Student: The target is a glyoxalase-like domain from Nocardia africana: MQVLRTYARVYTSNLETTTAALTAATGVRVGMQFDMPNGLRLASIGQILIVAGDDTILAPYRATQATVIVDDLDQFHAALLTSGADIVREPQTVPTGRNLTARLTPEVQIEYVEWDKAQWQRINAAAPSAD

The starting binder is an antibody Fv: VH: QVQLQQPGAELVQPGTSVRLSCKASGYNFTTAYMHWVKQRPGQGLEWIGEIFPLVDKTNYNEKFKTKATLTVDKSSSTAYMQLSSLTSEDSAVYYCTREDLLMNGLDYWGQGTLVTVSA VL: DIQMTQSPASLSASVGETVTITCRASGNVGIYLAWYQQKQGKSPQLLVYNADNLEDGVPSRFSGSESGTQYSLKINSLQPEDFGSYYCQHTGSQTSTFGSGTKLELK

The two are predicted to dock like this:
Amino acid sequence: MQVLRTYARVYTSNLETTTAALTAATGVRVGMQFDMPNGLRLASIGQILIVAGDDTILAPYRATQATVIVDDLDQFHAALLTSGADIVREPQTVPTGRNLTARLTPEVQIEYVEWDKAQWQRINAAAPSAD
Amino acid sequence: QVQLQQPGAELVQPGTSVRLSCKASGYNFTTAYMHWVKQRPGQGLEWIGEIFPLVDKTNYNEKFKTKATLTVDKSSSTAYMQLSSLTSEDSAVYYCTREDLLMNGLDYWGQGTLVTVSA
Amino acid sequence: DIQMTQSPASLSASVGETVTITCRASGNVGIYLAWYQQKQGKSPQLLVYNADNLEDGVPSRFSGSESGTQYSLKINSLQPEDFGSYYCQHTGSQTSTFGSGTKLELK
């Protein structure tokens, strides 16, 4: 049961300008980008995950503060249930693999993602560094 | 429509400098990289360097660090490359090309400027 | 710096054939590889970005793939408009490198 990476989430109505600002501030190129069927647009800059959409699209997601990439979602799901966490969104299939969202405390809400292994290896193996 | 406009040709003398222009339209000029690429007749593509107009940050191929200088004029959405100390080895087509931050690829290309260095 | 070894340098093929062009990176470049087509007398055009994503408007007979440090561009069922030169490109954090190119000619 291992955490592979944690992303800080950033919410915006303008993916282009937010991506440019973060690229300028960090020197890091986009690591991944994809569009969800519901109109969300996602892009990563290092360990920042940009979540873009209008206010209506973003509303159900704004409470989620981080995205945690894990090796085995079912093990984390079981551990979260045992700890008494509230499962806000049950395990489901998404373009990146499988995810769930849990509220660990009244103030802390985290998305957990088991990324498709082949996709994860490609993205993780040789992202351009700021070095 | 994204467009990158370049002059078609420049005839220049050895030992002089030339400044090539690339006028961009149809997108937010400050939120994409601008790259420059050299192609000698019958040869492949050679990356010269890039500039990020939002902050004027440049990166160069080491081979071109003393040959090329990249600048931008944000008010006119124009990228410039100055080539110094011209020799016959600098005779080539020079492209400007855009990298969209979300794609990691050079998705729009200018038509190229043919630089001819002759005595 | 990463070097890109592109092969073959030239290739003759007939309309309807399937061809594969390869680039081998001298180190691990992950997804940061793109493919371009250049027809004679024209500017290059993006075909594939991030190793296997097709640019909008590019026919589905084109595909990109990777295995380790080797990247391939496959063209199924060649059409007359597919003849020209092809280049791979790696985009690093501070540098970029093109492969040496492959000239695809009608047999």

Where do they meet?

Tutor: Numbering runs sequentially along each chain. The heavy loops cover a target helix around T19, A20, T23 and A24, while heavy E50 and E99 form salt bridges with target R29. Light D52 and E66 pair with target R122, and light Y32 rests on target A126 and P128. All structures and shifts in binding here are computed, not measured.

Student: In the opening round, does heavy L101I improve binding?

Tutor: Yes, predicted binding improves. Leucine touches target T19 and A20, and isoleucine also reaches E16 and T23. A compact side chain that branches near the backbone may suit this helix face. The change enters the parent sequence, the best design so far.

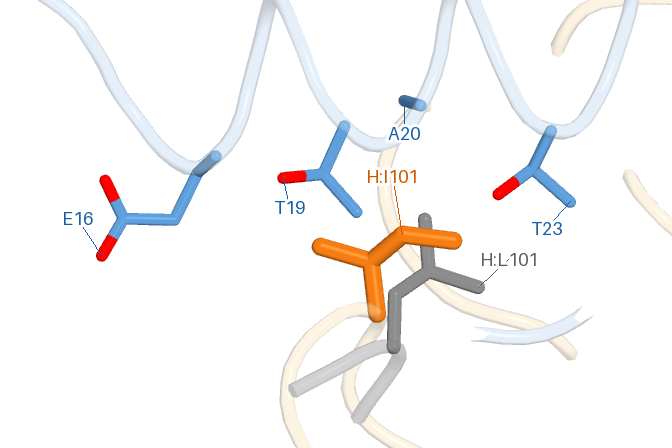
Heavy L101I is shown with the old side chain gray, the new one orange, and target E16, T19, A20 and T23 blue. These views use one predicted model apiece and draw its polar contacts as dashes; some don't hold up in repeat predictions, and the text doesn't count them.

Student: If we make heavy L102Y, do we lose affinity?

Tutor: Yes, predicted affinity falls sharply. Leucine lies against target L15, E16 and T19. Tyrosine adds backbone hydrogen bonds but leaves T19, and heavy F52 and L54 lose target A20. The larger ring probably disturbs the neighbouring fit, so leucine stays.

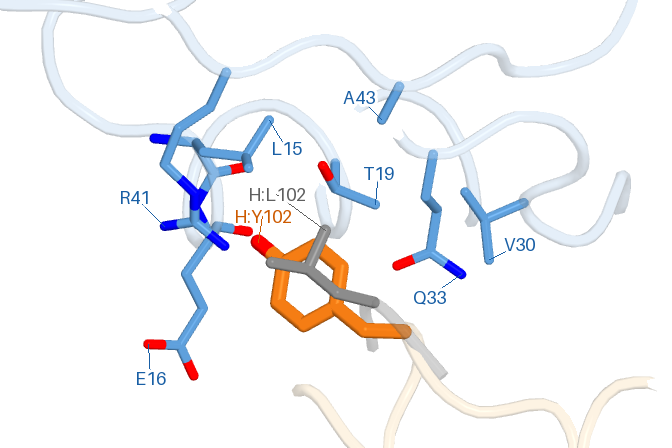
Heavy L102Y is shown with target L15, E16, T19 and Q33.

Student: Do heavy K57R and D100Y with light G92L and S93N give better affinity than the parent sequence?

Tutor: Yes, better modelled affinity, and all four carry forward. Neither heavy position had a steady contact before. Now heavy R57 hydrogen-bonds to the backbone of target T23 and A24, and heavy Y100 to target E16. Light L92 offers target P128 a nonpolar surface that glycine lacks, while light N93 only grazes it. This round cannot divide the credit.

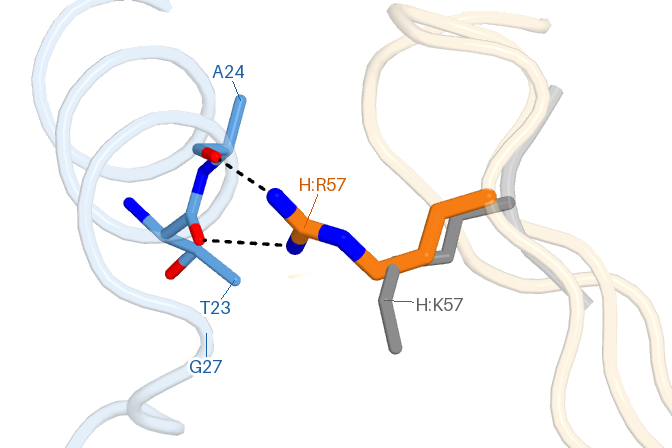
Heavy K57R is shown with target T23, A24 and G27.

Student: Is heavy I101V likely to make the binder stickier?

Tutor: No, binding is predicted to be about unchanged, so isoleucine stays. Valine keeps target T19 and A20 but loses T23. That suggests their shared branching matters more than reaching T23.

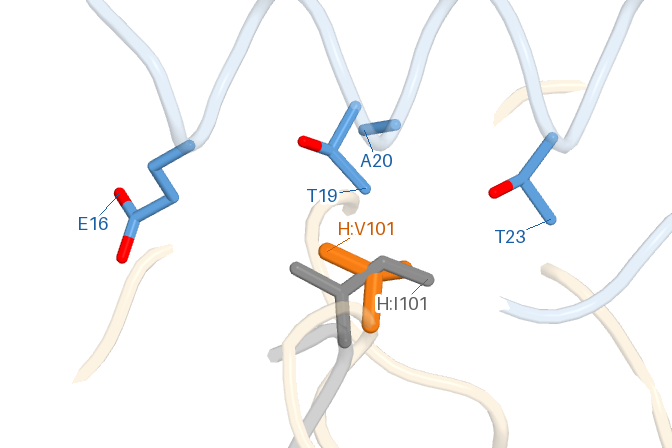
Heavy I101V is shown with target E16, T19, A20 and T23.

Student: How do heavy F52L, R57K and Y100M with light D52Y affect the favourability of binding?

Tutor: It goes far down in the prediction, and the parent sequence stands. Heavy L52 loses the ring's contacts with target T23 and A24, heavy K57 keeps A24 but not T23, and heavy M100 lets go of target E16. Light Y52 still touches target R122, but the salt bridges from light positions 52 and 66 vanish. Any of these losses could contribute.

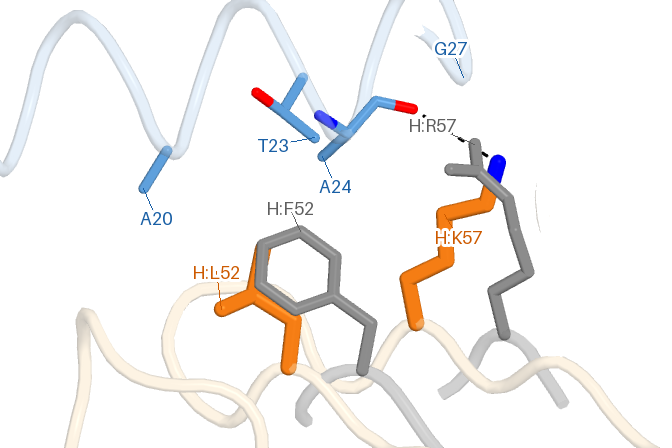
Heavy F52L and R57K are shown with target A20, T23, A24 and G27.

Student: After heavy M103R and light Q94R, does binding go down?

Tutor: No, computed binding goes up instead, and both join the parent sequence. Light Q94 had no steady partner, whereas arginine lies against target D131 and hydrogen-bonds to its backbone. Heavy position 103 only brushes the target with either residue. A positive side chain plausibly suits the target's acidic end, though neither change is tested alone.

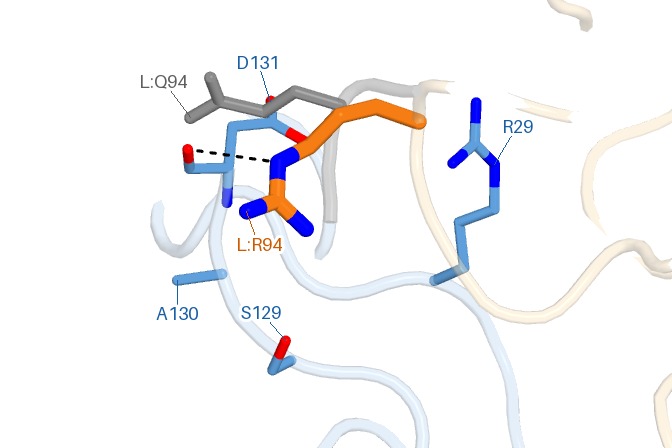
Light Q94R is shown with target R29, S129, A130 and D131.

Student: Compared with the parent sequence, does heavy I101F improve binding?

Tutor: No, predicted binding declines, so isoleucine remains. The ring gives up target A20 and T23 for L15, and heavy N104 loses its hydrogen bond to the backbone of target V30. Phenylalanine seems too bulky for this spot.

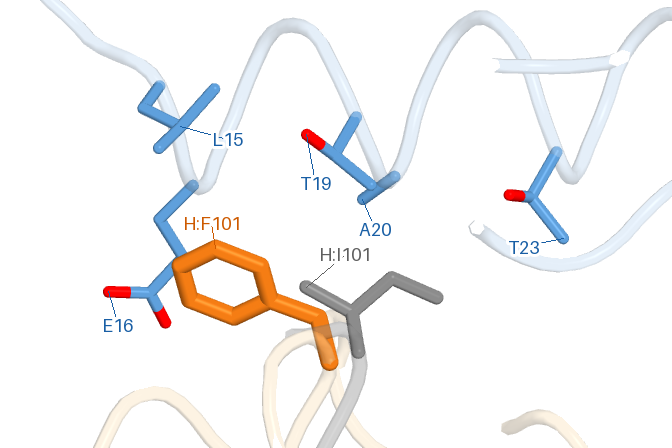
Heavy I101F is shown with target L15, E16, T19, A20 and T23.

Student: If we make heavy R57I and R103E with light L92I and R94L, do we lose affinity?

Tutor: Yes, modelled affinity falls steeply, and none is kept. Heavy I57 and light L94 have nonpolar side chains that cannot replace the arginines' hydrogen bonds to target T23, A24 and D131. Light I92 merely skims target P128, where leucine covered A126 through P128, and heavy E103 finds no steady partner.

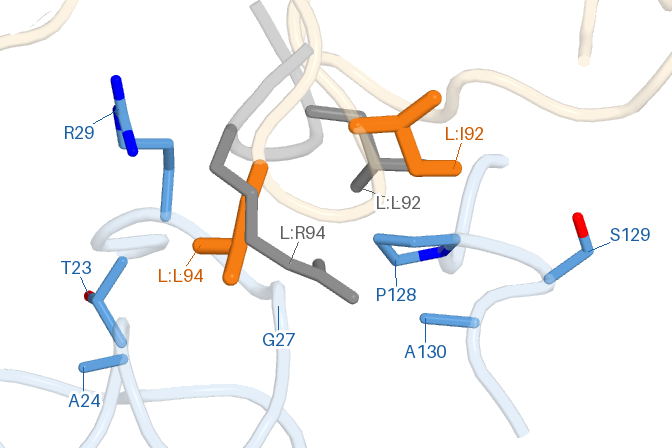
Light L92I and R94L are shown near target R29, P128, S129 and A130, with the old binder laid onto the new pose.

Student: Does heavy R57K with light N93G give better affinity?

Tutor: No, poorer predicted affinity, so both are dropped. Lysine loses the hydrogen bonds to the backbone of target T23 and A24, while light position 93 stays marginal. The contacts point toward the lost arginine, but glycine might also loosen its loop.

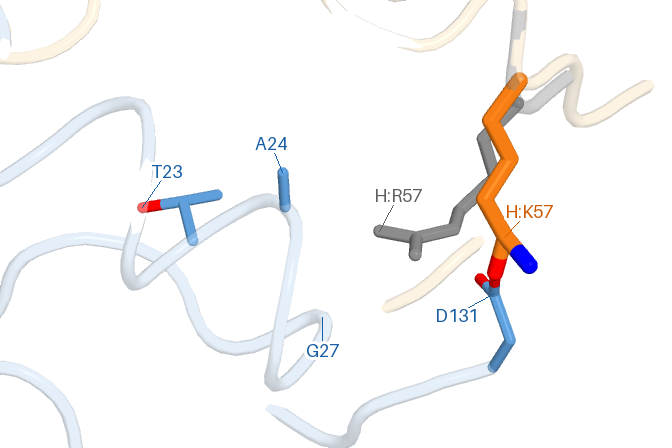
Heavy R57K is shown with target T23, A24, G27 and D131.

Student: Are heavy T31Q and light V29I likely to make the binder stickier?

Tutor: No, expected binding is about the same, and the parent sequence stays. Heavy Q31 keeps contact with target E16 and adds a hydrogen bond to T17, while light position 29 hardly meets target A126 either way. The new bond may only repay the cost of displacing water.

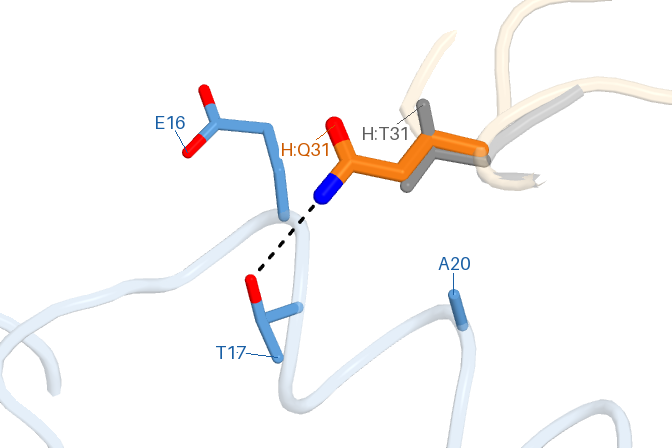
Heavy T31Q is shown with target E16, T17 and A20.

Student: How is the favourability of binding affected by heavy N104A with light G30S, D52L and L92A?

Tutor: It is predicted to go down, so none carries forward. Heavy A104 loses the hydrogen bond to target V30, light L52 touches target R122 without a salt bridge, and light A92 no longer reaches target A126 through P128. Light S30 gains a hydrogen bond to the backbone of target R122, but this and other gains apparently fall short.

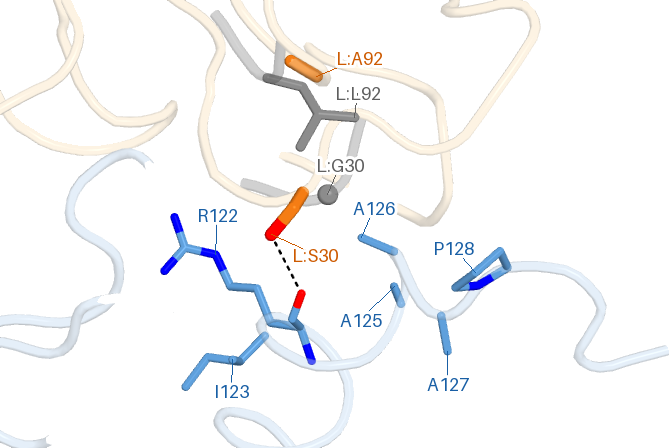
Light G30S and L92A are shown with target R122, A125, A126, A127 and P128.

Student: After heavy R57T, does binding go down?

Tutor: Yes, computed binding goes down, and arginine stays. Threonine makes neither backbone hydrogen bond to target T23 and A24, and heavy F52 and L54 each lose some contact with that helix. This lone change supports a role for arginine itself, probably through its reach and its hydrogen-bond donors.

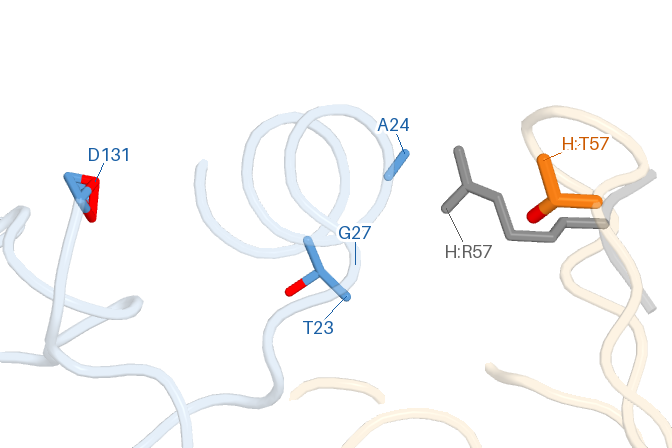
Heavy R57T is shown with target T23, A24, G27 and D131.

Student: Does the version with heavy R57K and Y100D bind better than the parent sequence?

Tutor: No, predicted binding declines, and neither is kept. Heavy K57 trades the helix backbone for a salt bridge with target D131. Heavy D100 loses tyrosine's hold on target E16, whose negative charge may also repel it.

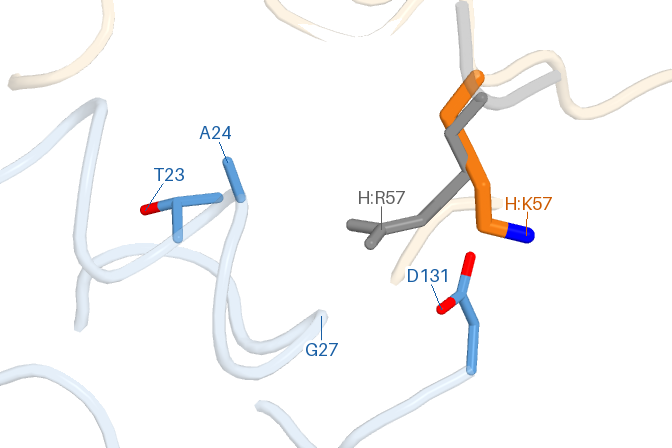
Heavy R57K is shown beside target T23, A24, G27 and D131.

Student: If we make heavy T31P and R57F, do we lose affinity?

Tutor: Yes, modelled affinity falls a long way, so the parent sequence stands. Heavy P31 leaves target E16 and only grazes A20. Heavy F57 cannot donate arginine's hydrogen bonds and has no steady contact. Proline may also strain its loop, but the effects cannot be separated.

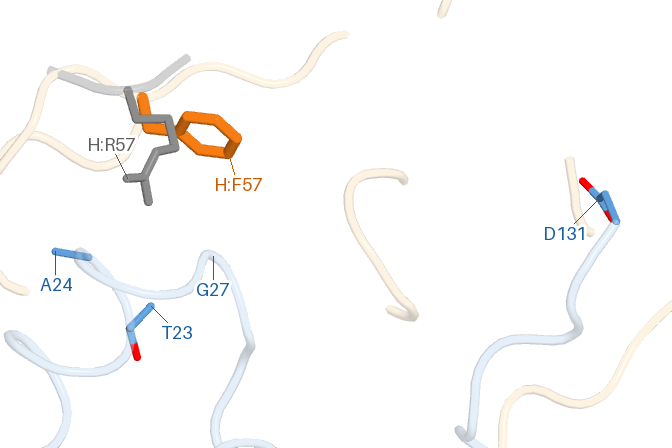
Heavy R57F is shown with target T23, A24, G27 and D131.

Student: Which design comes out best overall?

Tutor: The one with heavy K57R, D100Y, L101I and M103R and light G92L, S93N and Q94R. Its interface is confidently modelled, and it is predicted to bind far better than the start: VH: QVQLQQPGAELVQPGTSVRLSCKASGYNFTTAYMHWVKQRPGQGLEWIGEIFPLVDRTNYNEKFKTKATLTVDKSSSTAYMQLSSLTSEDSAVYYCTREYILRNGLDYWGQGTLVTVSA VL: DIQMTQSPASLSASVGETVTITCRASGNVGIYLAWYQQKQGKSPQLLVYNADNLEDGVPSRFSGSESGTQYSLKINSLQPEDFGSYYCQHTLNRTSTFGSGTKLELK

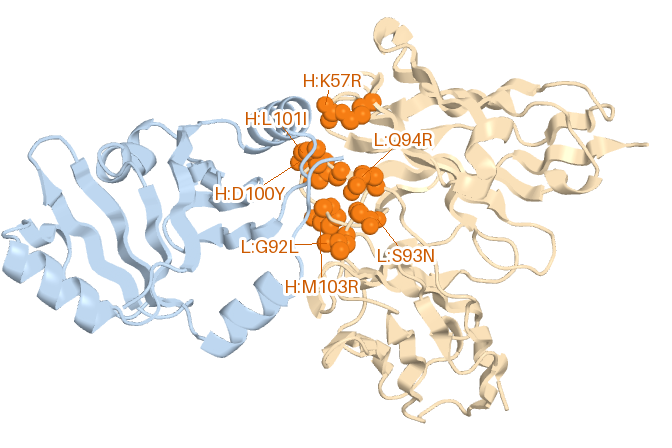
The whole final complex is shown with the target pale blue, the binder pale orange, and side chains that differ from the start as orange spheres.

Student: What does this target want from a binder?

Tutor: Along the target helix from L15 to A24, the predictions favor isoleucine or valine at heavy 101, leucine over tyrosine at heavy 102, and arginine at heavy 57 to reach the backbone. Single changes support those choices.

Grouped changes more tentatively favor aromatic heavy F52 on that helix, heavy Y100 against target E16, and polar heavy N104 at target V30. They also favor acidic light D52 beside target R122, nonpolar light L92 on target A126 through P128, and light R94 at target D131. Heavy E50 and E99 pair with target R29 and light E66 with target R122, though no round changes them.

The predictions argue against bulky rings at heavy 101 and 102, replacing heavy R57, and combinations that swap salt bridges or hydrogen bonds for nonpolar side chains.